User: The target is the Gp5/Type VI secretion system Vgr protein OB-fold domain-containing protein: MNGPPFHGKFRGVVSNNSDPNNMGRIRARVPDVFGENESGWALPALPYAGKSVGLFLIPPANASVWIEFEHGDPEYPVWTGCFWAQGEVPASPANADMKVLKTNVATITINDSAGSGGITIETTAGMKIVMDSSSIEVTNGQGASVKLSGNQVSINSGALEVT

The starting design is a 91-residue minibinder: MEFDLTDPRQRRRYVDYLRRKLGRDGERYRSAYDDDADFFEFLDGFLGSMSDEALRRYFRFKLELYLRPPGYPPDQAYRFARFLEYYDRRR

Structure prediction before any mutation:
């Protein structure tokens, strides 16, 4: 096992994301540095953070992460990003037109595909908001809906329409 | 000025040096990392897994980090001094 400094990026796997200090820290296995053991608690490096603001998106256990070390010091790990293994991406199709933020129960999709792209917010329970070139629609997947298209508001697929 | 942290007496001298440098208000320099027994137990185990050569390199690295300008982050140095006290108690 080489000693410090440990400069550059190291591949890690999240082992614990339940930070007792509530600072978005994780522990990771980083075999090249810690062998079979977990790291200490790694601080997040985030694109936007400050007092009561930011993106709070903590990777789940077993997620692949990039680990770096402050000053190359193994005592001070930082998780600086995530990456996907083959087959793990949340976009389908996995092309550049598909911008996706997906969690276990909810998905926000921005599809830039020509002709009929749009924004979708949905849950696994079937609740949905869709905005595209022609309409805005909110549905619960069970027959209740509100759709705005043209100069019309349509309730429950036409049960009530306002123009 | 110079310390060999593989020598227990020199570890104690170094801890004394840092505490004098940081003063009674060393608590202000607490790191964002937890200083509880879990972290010290982890670090002690990590150092225990090193060869003698790797351990010597680790201690030299920490000294260079904390004694040479511009790399003197007081909160990290304070935490390391507390770790060295923990480390010595286990011996």
């Amino acid at each position: 096992m080489n000693g410090p400094p440990f400069h550059g990026k190291f591949r890690g796997v999240v082992s614990n994301n339940s930070d007792p200090n509530n600072m978005g820290r994780i522990r990771a296995r980083v075999p090249d540095v810690f062998g079979e053991n977990e790291s200490g608690w790694a601080l997040p490096a985030l694109p936007y953070a400050g007092k009561s603001v930011g993106l709070f998106l903590i990777p789940p256990a077993n997620a692949s992460v990039w680990i770096e070390f402050e000053h190359g010091d193994p005592e001070y790990p930082v998780w600086t990003g995530c990456f996907w293994a083959q087959g793990e991406v949340p976009a389908s199709p996995a092309n550049a037109d598909m911008k996706v933020l997906k969690t276990n129960v909810a998905t926000i999709t921005i599809n830039d595909s020509a002709g009929s792209g749009g924004i979708t917010i949905e849950t696994t329970a079937g609740m949905k908001i869709v905005m595209d070139s022609s309409s805005i629609e909110v549905t619960n997947g069970q027959g209740a809906s509100v759709k705005l298209s043209g100069n019309q508001v349509s309730i429950n697929s036409g049960a009530l329409e306002v123009t | 000025m110079e310390f060999d942290l593989t020598d227990p007496r020199q570890r104690r001298r170094y801890v004394d040096y840092l505490r004098r440098k940081l003063g009674r208000d060393g608590e202000r320099y607490r790191s964002a990392y937890d200083d509880d027994a879990d972290f010290f137990e982890f670090l002690d185990g990590f150092l225990g897994s090193m060869s003698d050569e790797a351990l010597r390199r680790y201690f030299r690295f920490k000294l260079e980090l904390y004694l040479r300008p511009p790399g003197y982050p007081p909160d990290q140095a304070y935490r390391f001094a507390r770790f060295l006290e923990y480390y010595d108690r286990r011996r």

Where does it sit?

Advisor: Mostly on target loops, around Pro4 and Pro5, Val33 to Gly40, and His71 to Tyr76. Binder helices 3 and 4 supply most contacts. All structures and binding effects here are computed, not measured, and may be mistaken.

User: With the start as the baseline, what about Leu43 to Val and Tyr58 to Arg?

Advisor: Binder Leu43 rests on target Glu75, and Tyr58 on target Pro4. The variant is predicted to bind worse. It has no reliable pose, but losing an aromatic ring against proline may contribute.

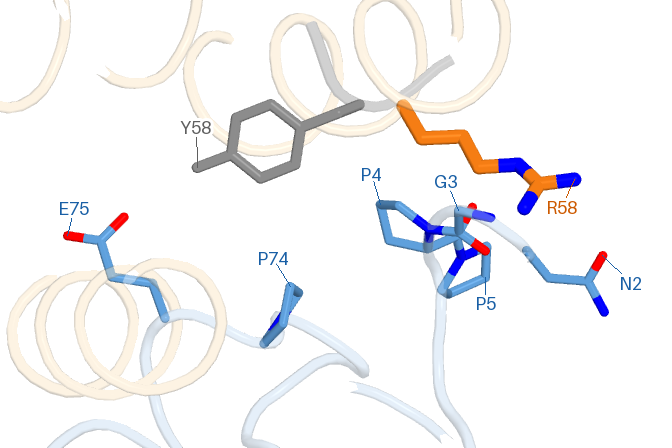
Tyr58 to Arg near target Pro4 and Pro74, with the old side chain gray, the new orange and target residues blue. These views use one predicted model apiece and draw its polar contacts as dashes; the text follows the consensus of the predictions, so the two can differ.

User: Phe46 to Ala, with Leu65 to His?

Advisor: Phe46 covers target Val33, Phe34 and Pro74, while Leu65 meets target His71. The calculation disfavors this step. Placement is uncertain, though alanine probably leaves that hydrophobic patch uncovered.

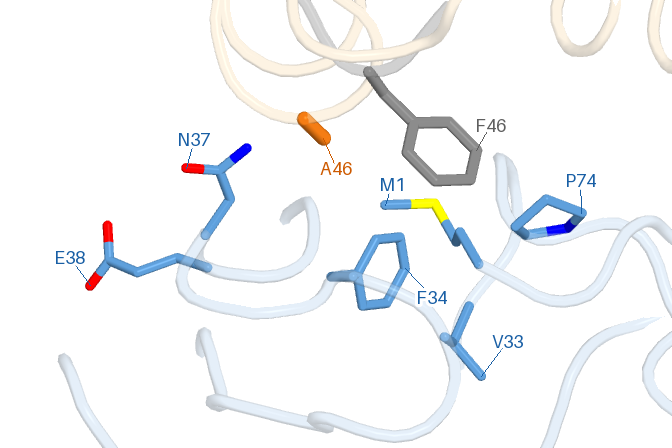
Phe46 to Ala, with target Val33, Phe34 and Pro74.

User: Lys62 to Arg and Leu65 to Ser?

Advisor: Lys62 forms salt bridges with target Asp73 and Glu75, a helical turn from Leu65 on target His71. This is a poorer predicted binder, without a dependable pose. Arginine keeps the charge, so its shape or serine's smaller surface may be responsible.

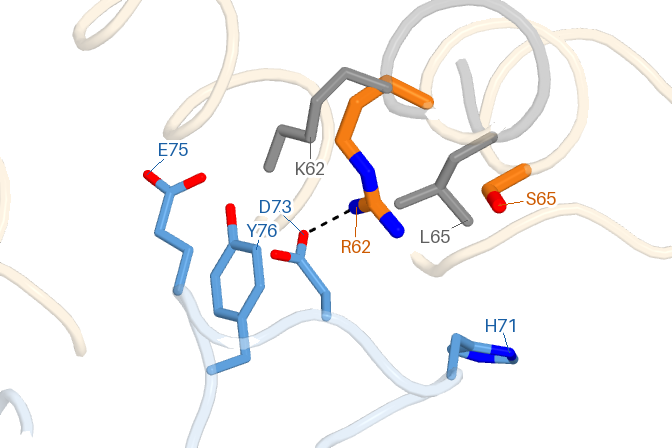
Lys62 to Arg and Leu65 to Ser, with target His71, Asp73 and Glu75.

User: How about Tyr58 to Ala and Lys62 to His?

Advisor: Tyr58 touches target Pro4, and Lys62 pairs with the target's two acids. These replacements are predicted to destabilize the complex. No clear pose emerges; histidine, short and mostly neutral, is unlikely to sustain the salt bridges.

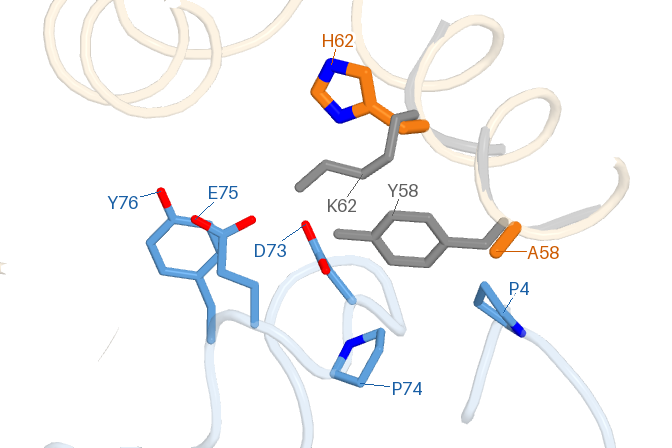
Lys62 to His and Tyr58 to Ala, with target Pro4, Asp73 and Glu75.

User: Ala32 to Gly and Leu43 to Ile?

Advisor: Loop residue Ala32 grazes target Asn21, Met23, Arg25 and Leu43; the binder's own Leu43 lies against target Glu75. Predicted binding is about the same, so the baseline stays. The pose shifts, and Gly32 makes backbone hydrogen bonds with target Trp41 and Glu75. Lost packing at binder positions 42, 43 and 46 may offset that gain.

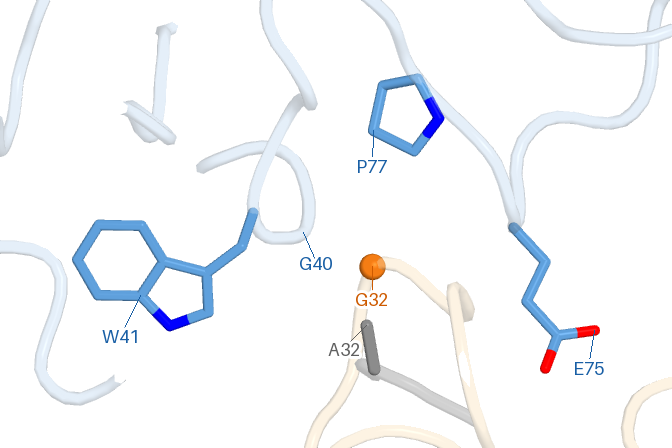
Ala32 to Gly, with target Trp41 and Glu75.

User: What of Ala32 to Phe with Lys62 to His?

Advisor: Ala32 has only glancing contacts, whereas Lys62 bridges target Asp73 and Glu75. The pair is predicted to bind worse. Without a trustworthy pose, lost charge and added bulk are both plausible causes.

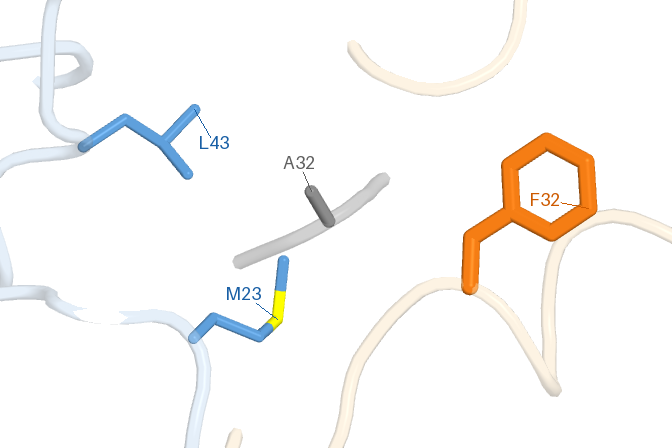
Ala32 to Phe, with target Met23 and Leu43.

User: Tyr33 to Phe and Tyr58 to Ala?

Advisor: Loop residue Tyr33 leans on target Leu43 and Tyr76, and Tyr58 on target Pro4. This step is disfavored by the calculation. Its contacts are unresolved, but removing a whole ring at 58 may cost more than removing a hydroxyl at 33.

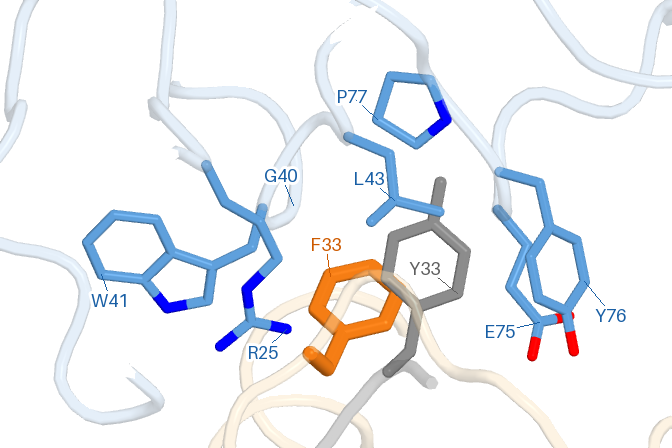
Tyr33 to Phe, with target Leu43 and Tyr76.

User: Arg57 to Glu and Lys62 to Tyr?

Advisor: Arg57 skims target Gly3 and Pro4, while Lys62 holds the target's acidic pair. The result is a poorer predicted binder. It cannot be placed confidently; a less positive helix 4 probably suits those acids less well.

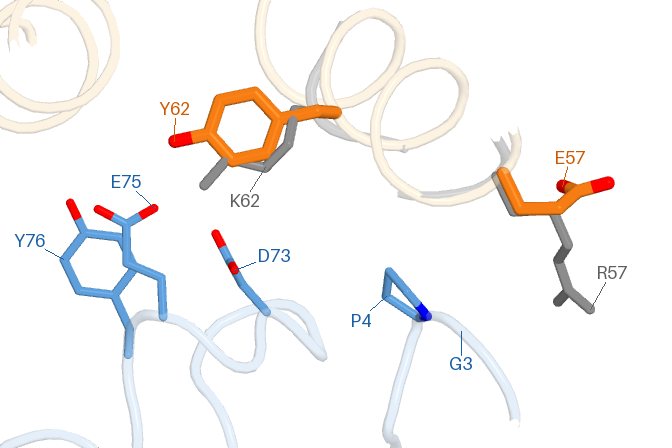
Lys62 to Tyr and Arg57 to Glu, with target Pro4, Asp73 and Glu75.

User: Tyr58 to Met and Arg79 to Ile?

Advisor: Tyr58 sits against target Pro4, and Arg79, on helix 5, just reaches target Tyr76. The step is predicted to destabilize the complex. The pose is uncertain, but flexible methionine may substitute poorly for a flat ring.

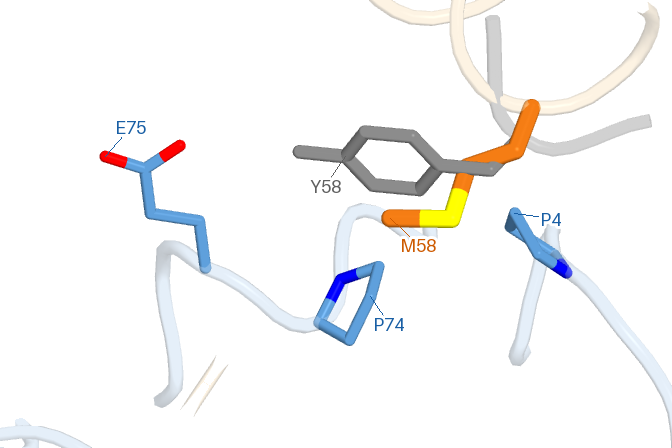
Tyr58 to Met, with target Pro4, Pro74 and Glu75.

User: Arg57 to Lys and Tyr72 to Met?

Advisor: Arg57 brushes target Gly3 and Pro4; loop residue Tyr72 has no steady partner. This variant is predicted to bind better and becomes the baseline. Lys57 settles against both target residues while Met72 stays free, so closer packing may help, though neither replacement is tested alone.

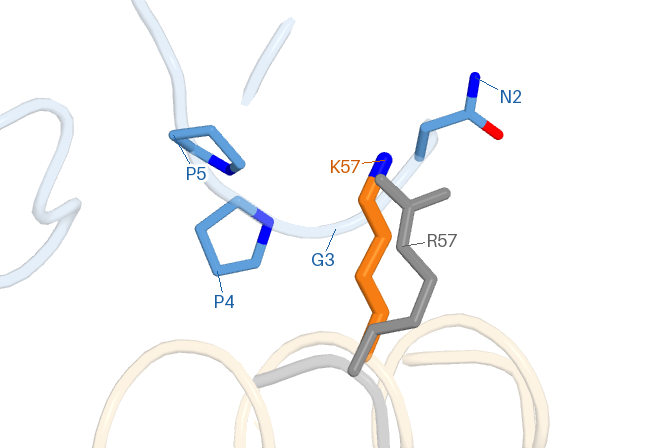
Arg57 to Lys, with target Gly3 and Pro4.

User: Phe46 to Tyr and Arg60 to Glu?

Advisor: Phe46 contacts target Val33, Phe34 and Pro74, and Arg60 makes no lasting contact. The calculation rates this about level, leaving the baseline unchanged. Tyr46 keeps target Phe34 and Pro74, and Glu60 remains unengaged, suggesting that the patch tolerates another aromatic ring.

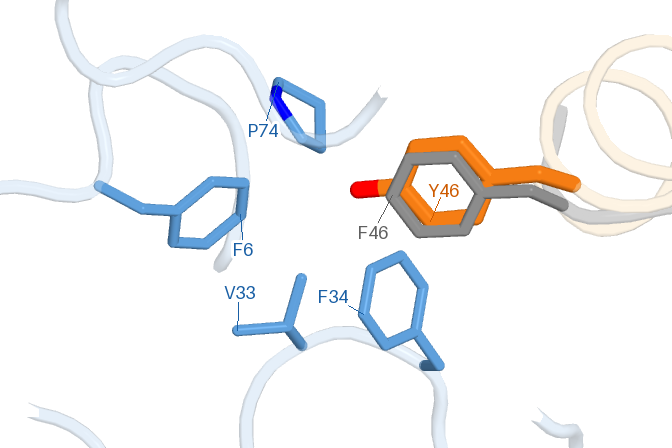
Phe46 to Tyr, with target Val33, Phe34 and Pro74.

User: Phe42 to Tyr and Lys62 to Arg?

Advisor: Phe42 lies across target Phe34, Ser39 and Gly40, and Lys62 engages target Asp73 and Glu75. This variant is predicted to bind far worse, with no reliable pose. Both replacements are conservative, so one or both sites may have little room for extra atoms.

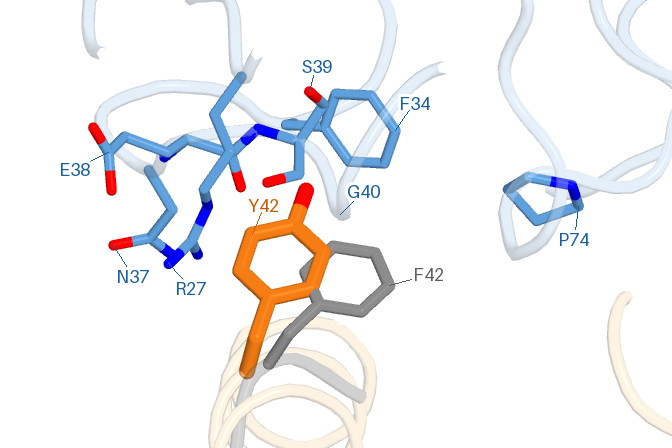
Phe42 to Tyr, with target Phe34, Ser39 and Gly40.

User: Tyr33 to Gln and Phe39 to Asn?

Advisor: Tyr33 touches target Leu43 and Tyr76, while Phe39, on helix 3, presses against target Glu75. The step is predicted to stabilize the complex and is carried forward. Gln33 makes a backbone hydrogen bond to target Asn21, and Asn39 hydrogen-bonds to target Glu75. Binder Asp38 also gains a hydrogen bond to target Trp41, and Arg79 a salt bridge to target Glu75. Amides probably suit this polar surface better than rings do.

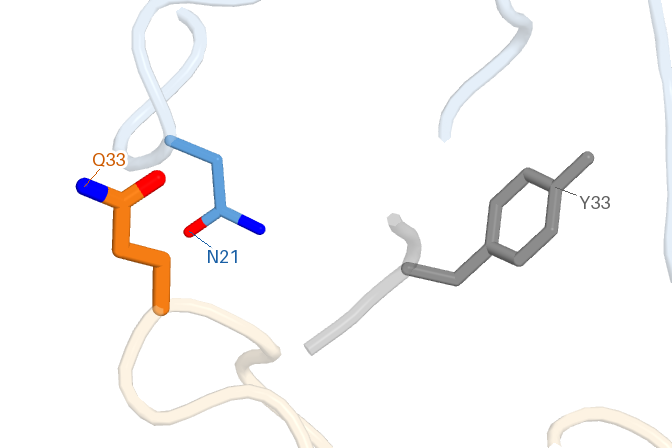
Tyr33 to Gln, with target Asn21.

User: Lys57 to Arg and Met72 to Tyr, restoring the starting residues?

Advisor: In the current baseline, Lys57 has no steady contact and Met72 rests on target His71. The reversal gives a better predicted binder, the new baseline. Arg57 stays unengaged, but Tyr72 both touches and hydrogen-bonds to target His71. That bond may explain why the preference flips once positions 33 and 39 have changed.

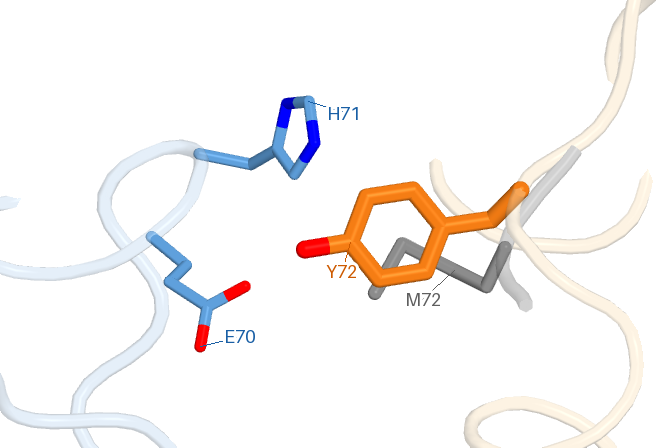
Met72 to Tyr, with target Glu70 and His71.

User: Tyr72 to Ser and Arg79 to Tyr?

Advisor: Tyr72 holds target His71, and Arg79 now lies on target Tyr76. The calculation strongly disfavors this step. Ser72 scarcely reaches target His71, Tyr79 moves onto target Glu75, and binder Gln33 trades its partners for target Glu75 and Tyr76. Serine is probably too short, and the rearrangement may add to the cost.

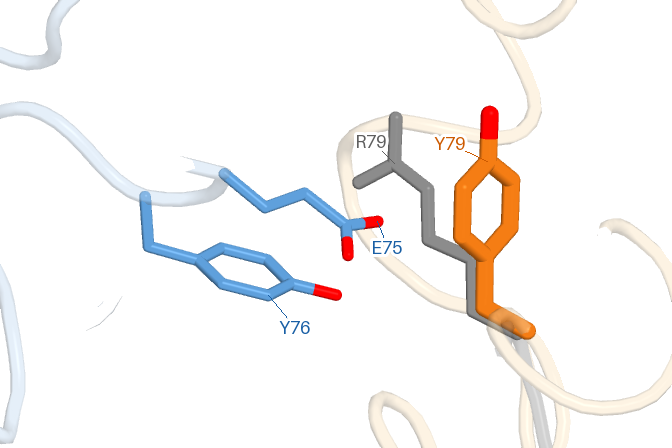
Arg79 to Tyr, with target Glu75 and Tyr76.

User: Gln33 to Met and Phe46 to Leu?

Advisor: Gln33 hydrogen-bonds to target Asn21 and Arg25 and touches target Leu43; Phe46 meets target Phe34 and Pro74. This is a far poorer predicted binder. Met33 merely rests on target Leu43 and Tyr76, and binder Asp35 loses its salt bridge to target Arg25. Leu46 keeps both partners, so the lost polar network seems the likelier cause, though the missing ring could also matter.

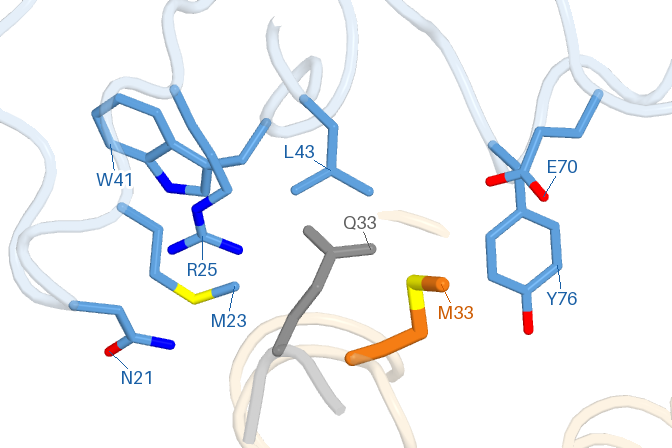
Gln33 to Met, with target Asn21, Arg25, Leu43 and Tyr76.

User: Asp38 to Trp and Phe61 to Leu?

Advisor: Asp38 touches and hydrogen-bonds to target Trp41, while Phe61 spans target Pro4, Pro5 and Asp73. The variant is predicted to bind worse. Trp38 finds no steady partner and Leu61 loses target Pro4, which probably outweighs a new hydrogen bond from binder Arg57 to that proline's backbone.

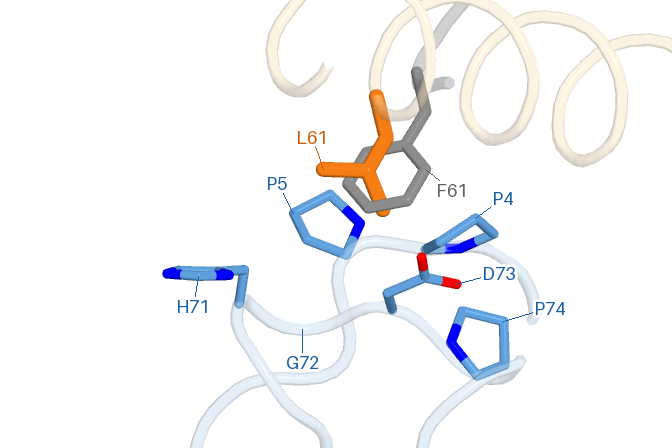
Phe61 to Leu, with target Pro4, Pro5 and Asp73.

User: Which design comes out best overall?

Advisor: The one that differs from the start only by Tyr33 to Gln and Phe39 to Asn, and is predicted to bind far better than it: MEFDLTDPRQRRRYVDYLRRKLGRDGERYRSAQDDDADNFEFLDGFLGSMSDEALRRYFRFKLELYLRPPGYPPDQAYRFARFLEYYDRRR

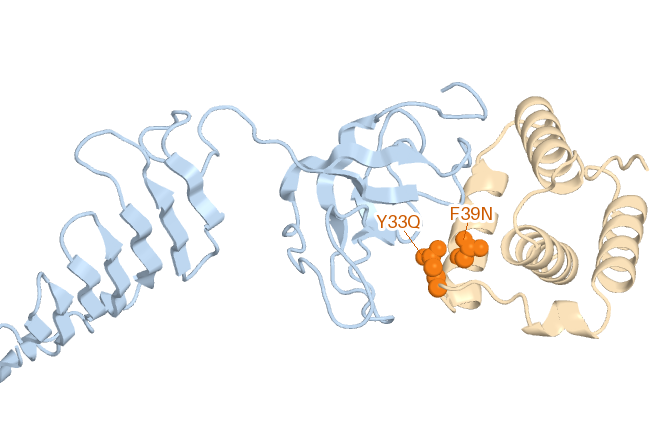
The final complex, target pale blue and binder pale orange, with the changed side chains Gln33 and Asn39 as orange spheres.

User: What does this target want from a binder?

Advisor: The predictions favor aromatic packing bordered by polar partners. Binder Phe42 and a ring at 46 cover target Phe34, while Tyr58 and Phe61 meet target Pro4. Lys62 supplies positive charge to target Asp73 and Glu75, and Leu65 and Tyr72 engage target His71. On the polar side, the calculation prefers Gln33 and Asp35 by target Arg25, Asp38 by target Trp41, and Asn39 by target Glu75.

Because the replacements come in pairs, individual roles remain inferences. Still, the predictions argue against replacing Lys62, even with arginine, removing the rings at 46, 58 or 61, shortening Tyr72 to serine, or putting hydrophobic side chains where positions 33, 38 and 39 can make hydrogen bonds.